# Reading the interface of a helical minibinder

Our starting design was a 71-residue minibinder that lay against a helical surface of the fungal N-terminal domain-containing protein from the Colletotrichum gloeosporioides species complex.

The target sequence: MAEALGVTASLIAILELSTKTIAYILAARNAAREKADLASEIRACQILISGIIGVVDSDHWTTTLEVLSQPGGPLAALEAIFIEILEKIDSRDGWRRGLRALKWPFDEKHIKNLLVKIGGHKESLCLALSGETRLVLSKLAH

The starting binder: DDDEEYEELVKEFSKAILKFARAALESKASGGSSAEERVKRFRDRFVKLAVAIDRFEAREERNEYNNRVRR

This is the structural model for those sequences.
Amino acid sequence: MAEALGVTASLIAILELSTKTIAYILAARNAAREKADLASEIRACQILISGIIGVVDSDHWTTTLEVLSQPGGPLAALEAIFIEILEKIDSRDGWRRGLRALKWPFDEKHIKNLLVKIGGHKESLCLALSGETRLVLSKLAH
Amino acid sequence: DDDEEYEELVKEFSKAILKFARAALESKASGGSSAEERVKRFRDRFVKLAVAIDRFEAREERNEYNNRVRR
């Protein structure tokens, strides 16, 4: 019970960070297509995290949650990537006189690298969620 | 404006999924039926918003294809 609440709170913190990240991405000037691509990948991660929150009370999910939450795991990596994005957009150069406007700090190569990294961790979450569901069903069949 | 519509859909999605997550935490902590009802309501909302975003993206892709074919 206490472990499920702690894990859920950690997942909520990542969701909160990701929504702030998307808000900064969309508020930054320029590159509407790159903004949409990045926001879309982060949104896919949010959906997977919501699925994990939905199953965190399962008796059979605990080991997978521990692996996902380890330092160096996909949740920690996504958190670090979201912080990187926020810090680059919110850096000291973001405001012009009369209107607050965030600077788009990413070139095309940087965006491609971010999308690849986020996509890889997204796939790790997807595989973990699918694998744990299969393990539960296998146990019930026996 | 298409760009403004897209950005509003994404913002509303983010709000709904956070409300889902907070209601889920309350439900796990207290087990109240009110929190469980909010979990269901906000899940339904962010799913509908995800579908709306997907439809927006698919329509844009289809329009690009149709324009190339019809030329």
């Amino acid at each position: 019970m206490a472990e499920a609440l702690g894990v859920t709170a950690s997942l909520i913190a990542i969701l909160e960070l990701s929504t702030k990240t998307i808000a900064y991405i969309l508020a930054a000037r320029n590159a509407a297509r790159e903004k949409a691509d990045l926001a879309s990948e982060i949104r896919a991660c949010q959906i997977l995290i919501s699925g994990i929150i939905g199953v965190v009370d399962s008796d059979h999910w605990t080991t997978t949650l521990e692996v996902l939450s380890q330092p160096g795991g996909p949740l920690a990596a996504l958190e670090a990537i979201f912080i990187e994005i926020l810090e680059k957009i919110d850096s000291r150069d973001g405001w012009r006189r009369g209107l607050r406007a965030l600077k788009w700090p990413f070139d095309e190569k940087h965006i491609k690298n971010l999308l690849v990294k986020i996509g890889g961790h997204k796939e790790s979450l997807c595989l973990a969620l699918s694998g744990e569901t299969r393990l539960v069903l296998s146990k019930l069949a026996h | 404006d298409d760009d403004e519509e897209y950005e509003e859909l994404v913002k509303e999605f983010s709000k709904a999924i956070l409300k889902f997550a907070r209601a889920a935490l309350e439900s796990k902590a207290s087990g109240g039926s009110s929190a469980e009802e909010r979990v269901k309501r906000f899940r339904d909302r962010f799913v509908k918003l995800a579908v709306a975003i997907d439809r927006f993206e698919a329509r844009e892709e289809r329009n690009e294809y149709n324009n190339r074919v019809r030329r």

The binder's first helix made most of the contacts, running from the target's L26 past T19, L15 and I12 to L5, and also touching target Q46, I47, S50 and I53. Its second helix reached target S50 and R43.

Every structure here is a model, and every shift in binding a prediction rather than a measurement. Each mutant was built from, and compared with, the best design so far, which we'll call the parent. All changes were in the binder.

## I17M+A21L+I53R

I17M+A21L+I53R was predicted to bind far more weakly. In the parent, I17 lay against target Q46 and S50, A21 against target I12, and binder I53 against target R43. The mutant could not be placed reliably, so we can only suspect crowding from the leucine or repulsion between arginines.

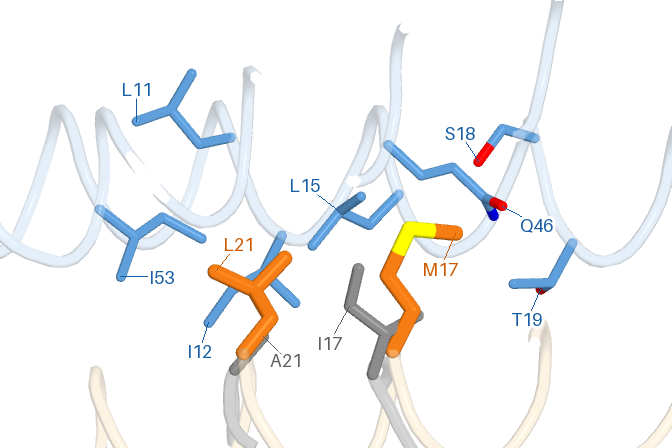
I17M and A21L are laid onto the earlier pose near target I12, L15 and Q46, with old side chains gray, new ones orange and target residues blue. Here and below, any dashes link polar atoms that lie close in one sampled model; some don't hold up in repeat predictions, and the text doesn't count them.

## F13L+A21V+E57D

Much weaker binding was also predicted for F13L+A21V+E57D. It removed the ring that met target R43, Q46 and I47, added bulk beside target I12, and shortened the acid paired with target R43. Again the model found no trustworthy arrangement, leaving the cause open.

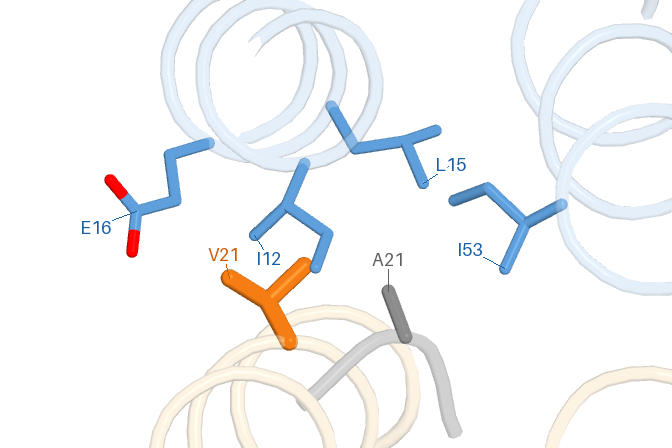
A21V is shown with target I12, L15, E16 and I53.

## F13A+K28E+F46L

With F13A+K28E+F46L, predicted binding weakened sharply. Two aromatic rings were gone, including F46 at target S50. K28 had formed a salt bridge with target D57 and a hydrogen bond to the target's I53 backbone, neither of which suits glutamate. The mutant's own placement was too uncertain to interpret.

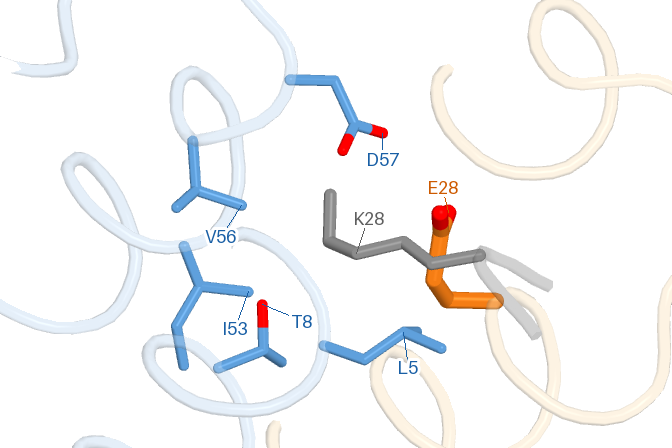
K28E is laid onto the earlier pose beside target T8, I53 and D57.

## R22Y+E37R+E61I

R22Y+E37R+E61I was predicted to bind more tightly. Where arginine had made a salt bridge with target E16, tyrosine hydrogen-bonded to it and laid its ring against target I12 and E16. Binder K28, meanwhile, traded target D57 for side-chain contact with target I53.

Positions 37 and 61 had no lasting contacts before or after, so the tyrosine is the likeliest contributor, though it was not tested alone. This mutant became the parent.

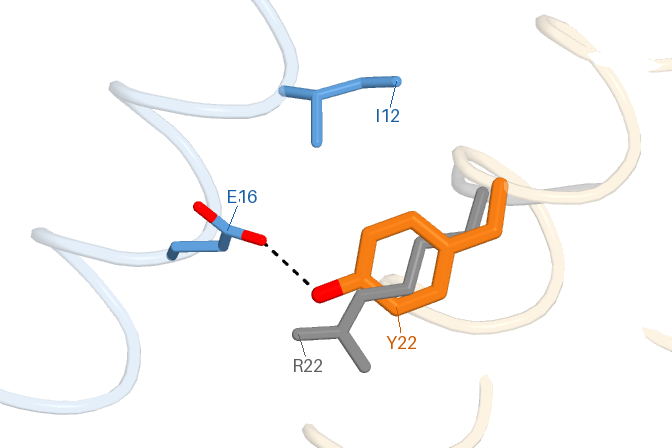
R22Y is shown with target I12 and E16.

## Y6L+V10A+Y22I

For Y6L+V10A+Y22I, the prediction was far weaker binding. Y6 and V10 had both leaned on target L26, and their smaller replacements lost it. Isoleucine at 22, with neither ring nor hydroxyl, left target I12 and E16. The binder shifted, perhaps because its helix had lost support in separate places.

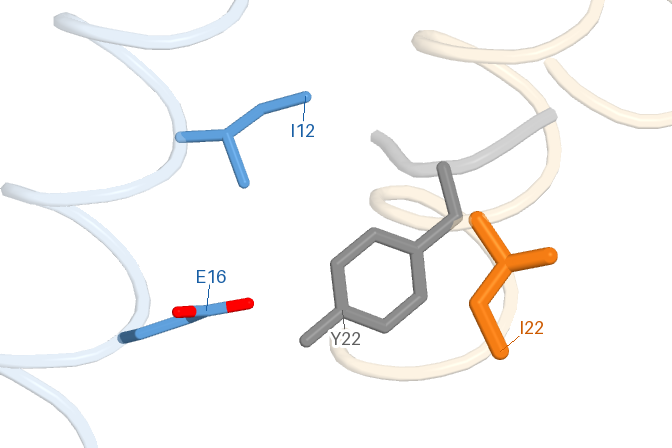
Y22I appears beside target I12 and E16.

## F13D+S14Q+L18K

F13D+S14Q+L18K was predicted to bind much more weakly. Binder F13 had met target R43 and I47, S14 target T19, and L18 target L15, E16 and T19. The binder now adopted a different pose, in which only the lysine among these grazed the target, at I47. Burying charges in place of hydrophobic groups was probably too costly.

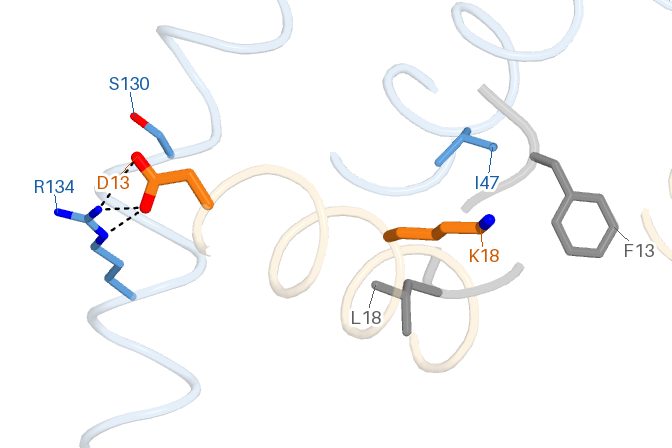
F13D and L18K are shown near target I47, S130 and R134, with the old binder laid onto the new pose.

## E7T+E60V

E7T+E60V left predicted binding essentially unchanged. Threonine brushed target L26 just as glutamate had, and position 60 stayed clear of the target. Binder K28 regained its salt bridge with target D57, to no evident benefit.

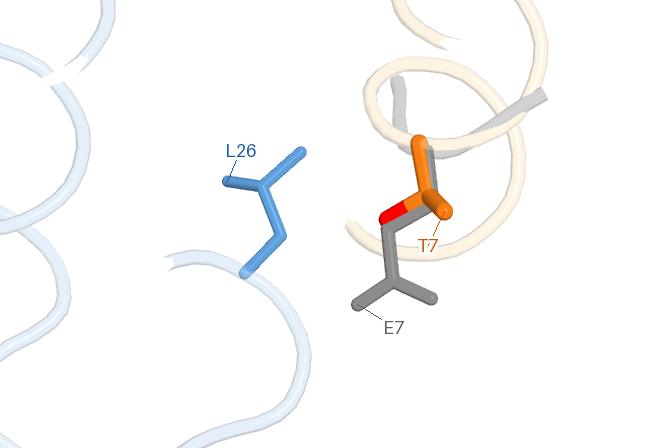
E7T is shown next to target L26.

## F20Y+V39A

F20Y+V39A was predicted to bind about as tightly as the parent. Tyrosine kept the ring's contacts with target S50 and I53 and added a hydrogen bond to the S50 backbone, while position 39 remained out of contact. A new hydrogen bond may merely replace one to water.

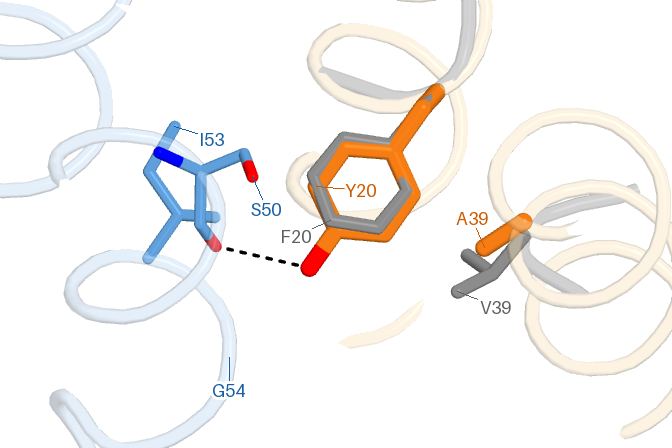
F20Y and V39A are shown with target S50, I53 and G54.

## E7H+A21G+L25K

Predicted binding held steady with E7H+A21G+L25K. Histidine sat more fully against target L26, while glycine only skimmed target I12. Lysine at 25 lost target L5 but kept T8 and I12, presumably using the hydrocarbon part of its chain much as leucine had.

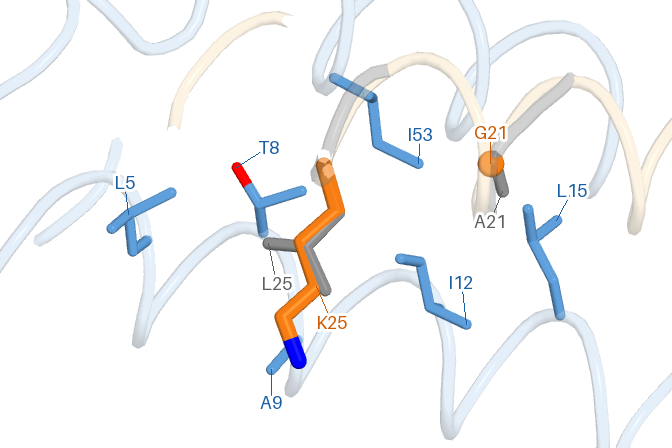
L25K and A21G appear with target L5, T8 and I12.

## I17M+L18W+E64A

I17M+L18W+E64A was predicted to bind far more weakly. Methionine kept target Q46 but swapped S50 for L15. Tryptophan retained only target E16, losing leucine's hold on L15 and T19, and alanine gave up a salt bridge with target R33. The binder slid, and its F13 lost target I47. One plausible reading is that tryptophan was too bulky for the site.

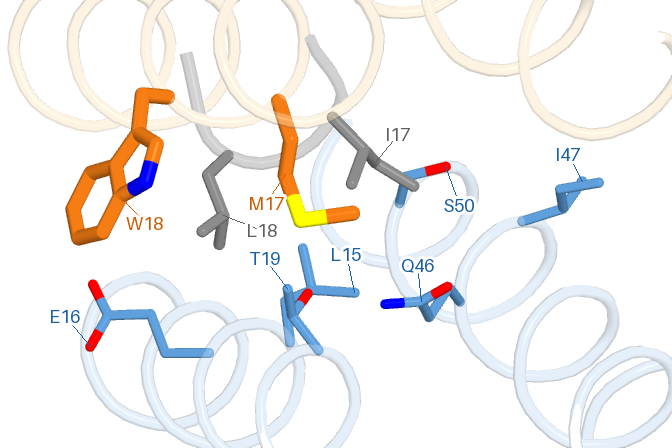
I17M and L18W are shown among target L15, E16, T19 and Q46.

## F13M+K28R+E57D

The conservative-looking F13M+K28R+E57D brought a large predicted loss of binding. Methionine reached target I47 but no longer R43. Arginine still hydrogen-bonded to the target's I53 backbone, lost the bond to V56 and gained one to T8. Aspartate preserved the salt bridge with target R43. Geometry may therefore have mattered as well as charge, though we cannot single out one change.

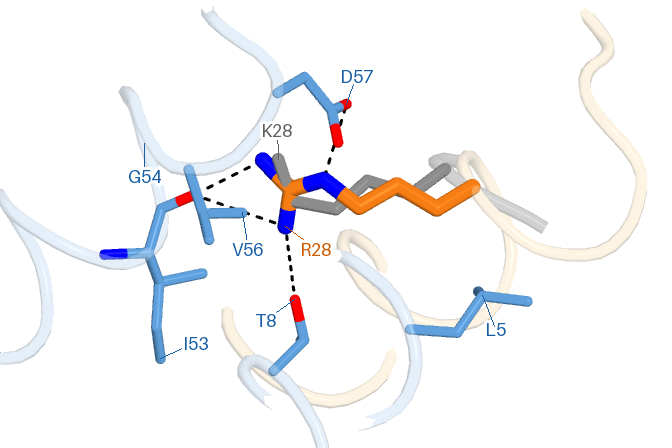
K28R is shown with target T8, I53, V56 and D57.

## I17V+L25H+K28W

I17V+L25H+K28W was also predicted to bind much more weakly. Valine exchanged target Q46 and S50 for L15, and histidine lost target T8. Tryptophan spread over target M1, A4, T8, I53 and V56, but without lysine's hydrogen bonds to the target backbone. Its broader contact apparently could not offset the mutant's losses.

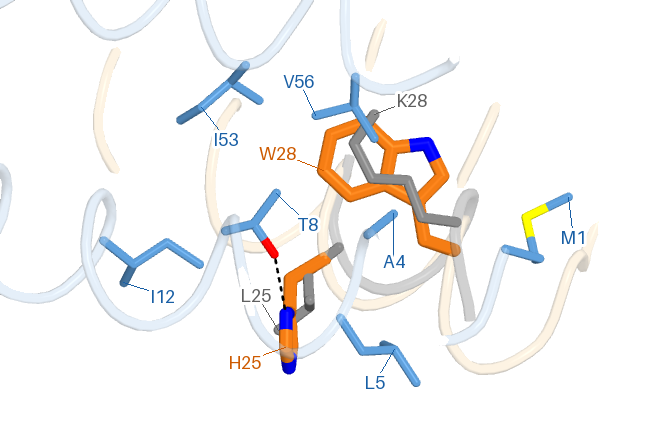
K28W and L25H appear with target M1, A4, L5, T8, I12, I53 and V56.

## E7T+I53V

E7T+I53V made no real difference to predicted binding. Threonine lost the marginal touch on target L26, while valine lay against target R43 as isoleucine had. The binder's isoleucine seemed able to spare a carbon.

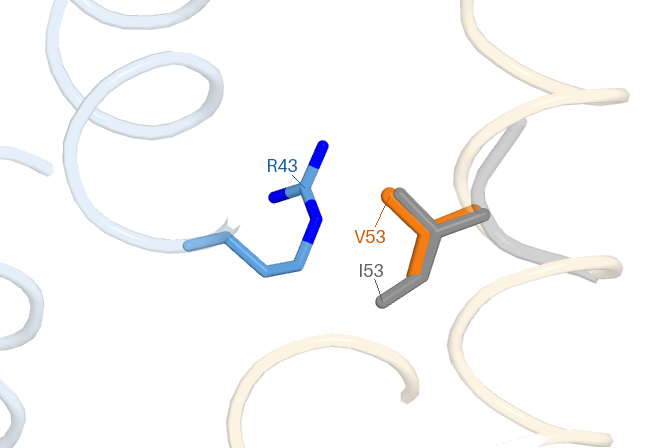
I53V is shown beside target R43.

## E7R+L25H+I53L

E7R+L25H+I53L was predicted to bind much like the parent. Arginine settled against target L26, and leucine maintained contact with target R43. Histidine kept target T8 and I12 and replaced packing at L5 with a hydrogen bond to its backbone. This suggests that L25H alone did not explain the earlier loss with I17V+L25H+K28W.

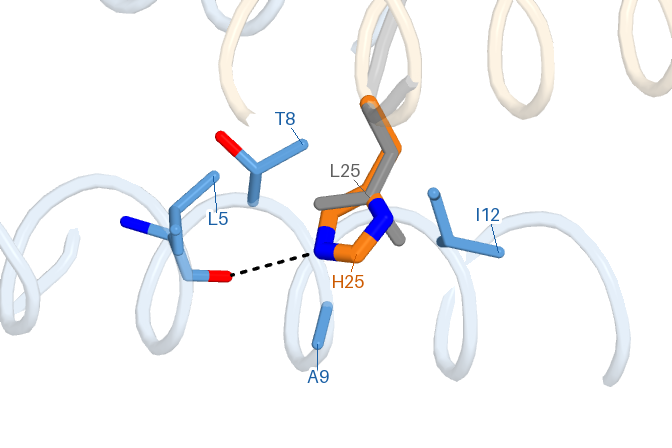
L25H is shown with target L5, T8, A9 and I12.

## L18S+A21L+Y22F

Far weaker binding was predicted for L18S+A21L+Y22F. Serine lost leucine's contacts with target L15, E16 and T19, and phenylalanine, lacking the hydroxyl, left target I12 and E16. Leucine at 21 reached beyond target I12 to L15 and E16 as the binder shifted. It may have wedged the helices apart where alanine had let them sit close.

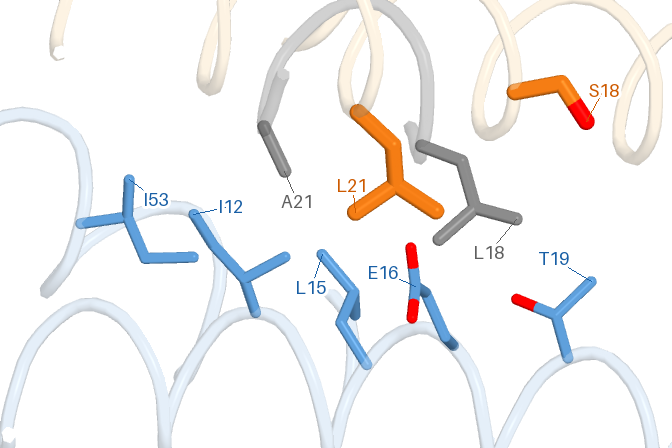
A21L and L18S appear with target I12, L15, E16 and T19.

## S14L+A50N

S14L+A50N was predicted to bind more tightly. Serine had touched only target T19, whereas leucine also reached I22, extending the hydrophobic contact. Alanine had scarcely met target I47, whereas asparagine rested against it and hydrogen-bonded to target R43.

Nearby, binder F46 gained target I47, D54 paired with target R43, and E57 hydrogen-bonded to target S40, although binder E64 lost target R33. Either change could have contributed, and both went forward into the new parent.

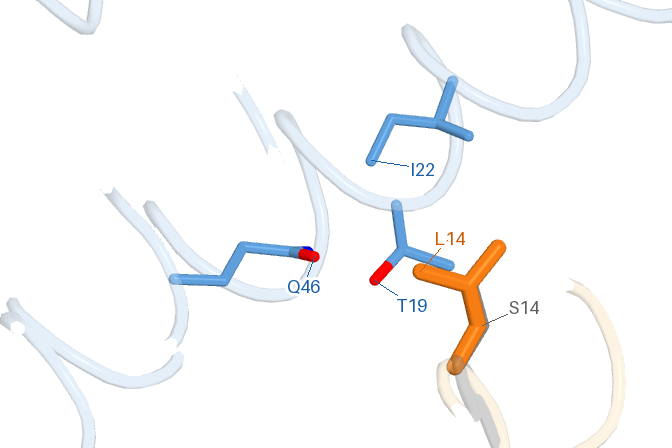
S14L is shown with target T19, I22 and Q46.

## I17L+A24M

With I17L+A24M, predicted binding stayed about level. Leucine kept target Q46 and traded S50 for L15, so that swap need not be harmful. Methionine turned a glancing contact with target I53 into a fuller one, but binder F20 lost the same partner, possibly cancelling any gain.

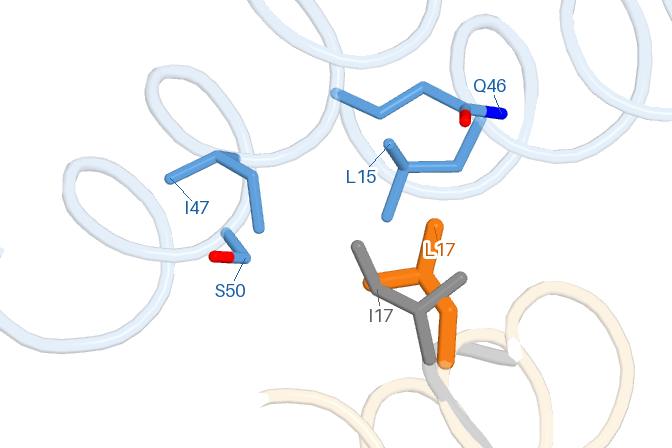
I17L appears among target L15, Q46, I47 and S50.

## R43H+I61V

R43H+I61V had no appreciable effect on predicted binding. The binder's own R43 had only brushed target G54, and histidine made no lasting contact. Valine skimmed target R33 as isoleucine had. Both positions looked peripheral.

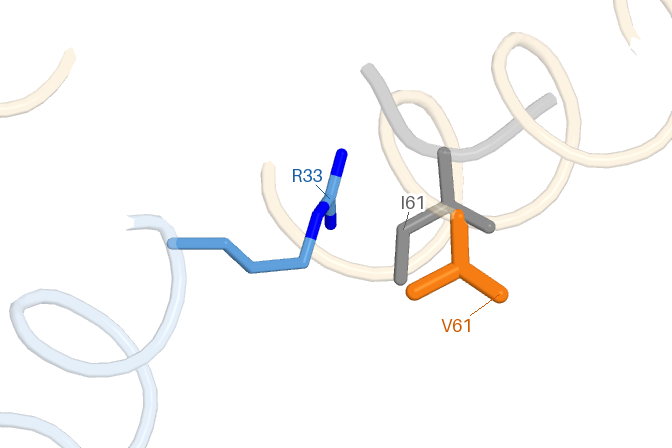
I61V is shown near target R33.

## E7T+I53V+E57K

E7T+I53V+E57K was predicted to bind far more weakly. Threonine lost its faint contact with target L26, and valine stayed against target R43. Lysine, however, gave up glutamate's bonds to target S40 and R43, turning to target A36 and D37. The binder shifted, loosening contacts made by its I17, L18 and F20.

E7T+I53V had been neutral on the previous parent, so the charge reversal is the likely cause, despite its new salt bridge with target D37.

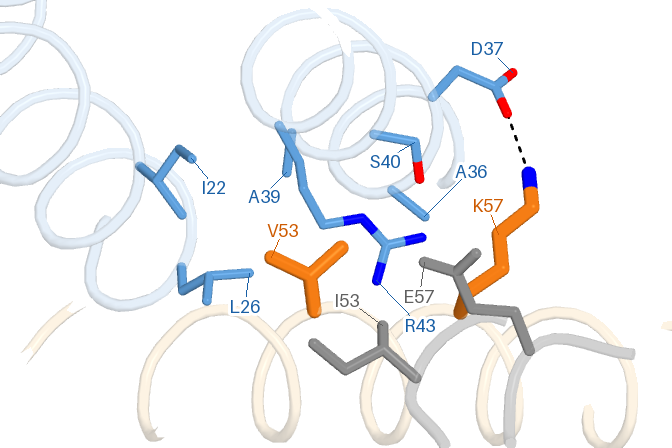
E57K and I53V are shown with target A36, D37, S40 and R43.

## The final design

The best design overall was S14L+R22Y+E37R+A50N+E61I. It was predicted to bind more tightly than the start, with a confidently modelled interface.

Its sequence: DDDEEYEELVKEFLKAILKFAYAALESKASGGSSAERRVKRFRDRFVKLNVAIDRFEAREIRNEYNNRVRR

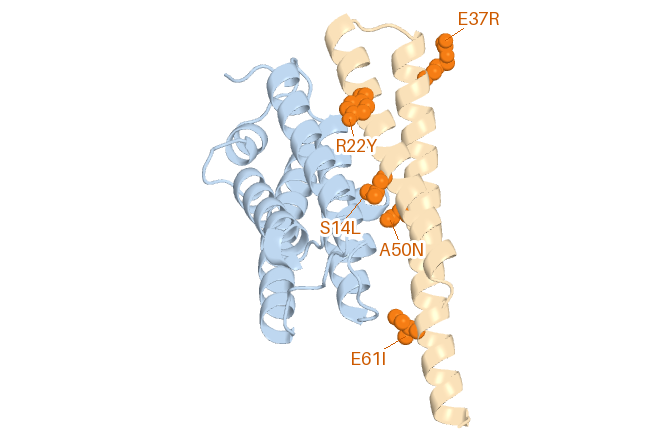
The whole final complex is shown with the target pale blue, the binder pale orange and side chains that differ from the start as orange spheres.

## What this target wants

The predictions favored a hydrophobic face on the binder's first helix: F13 against target R43 and I47, L14 against T19 and I22, L18 against L15 and T19, isoleucine or leucine at 17, and an aromatic ring at 20. Alongside these, they favored a small residue at binder position 21, tyrosine at 22 for target I12 and E16, and lysine at 28 for the target's I53 backbone.

On the second helix, they favored surrounding target R43 with the binder's N50, acidic D54 and E57, and an aliphatic residue at 53, with F46 covering target I47 and S50. Binder positions 7 and 25 tolerated varied side chains.

The predictions argued against replacing binder F13, L18 or K28, enlarging A21, losing the polar group at 22, or putting positive charge near target R43. Because the changes always came in groups, these are patterns across mutants rather than proven effects of single residues.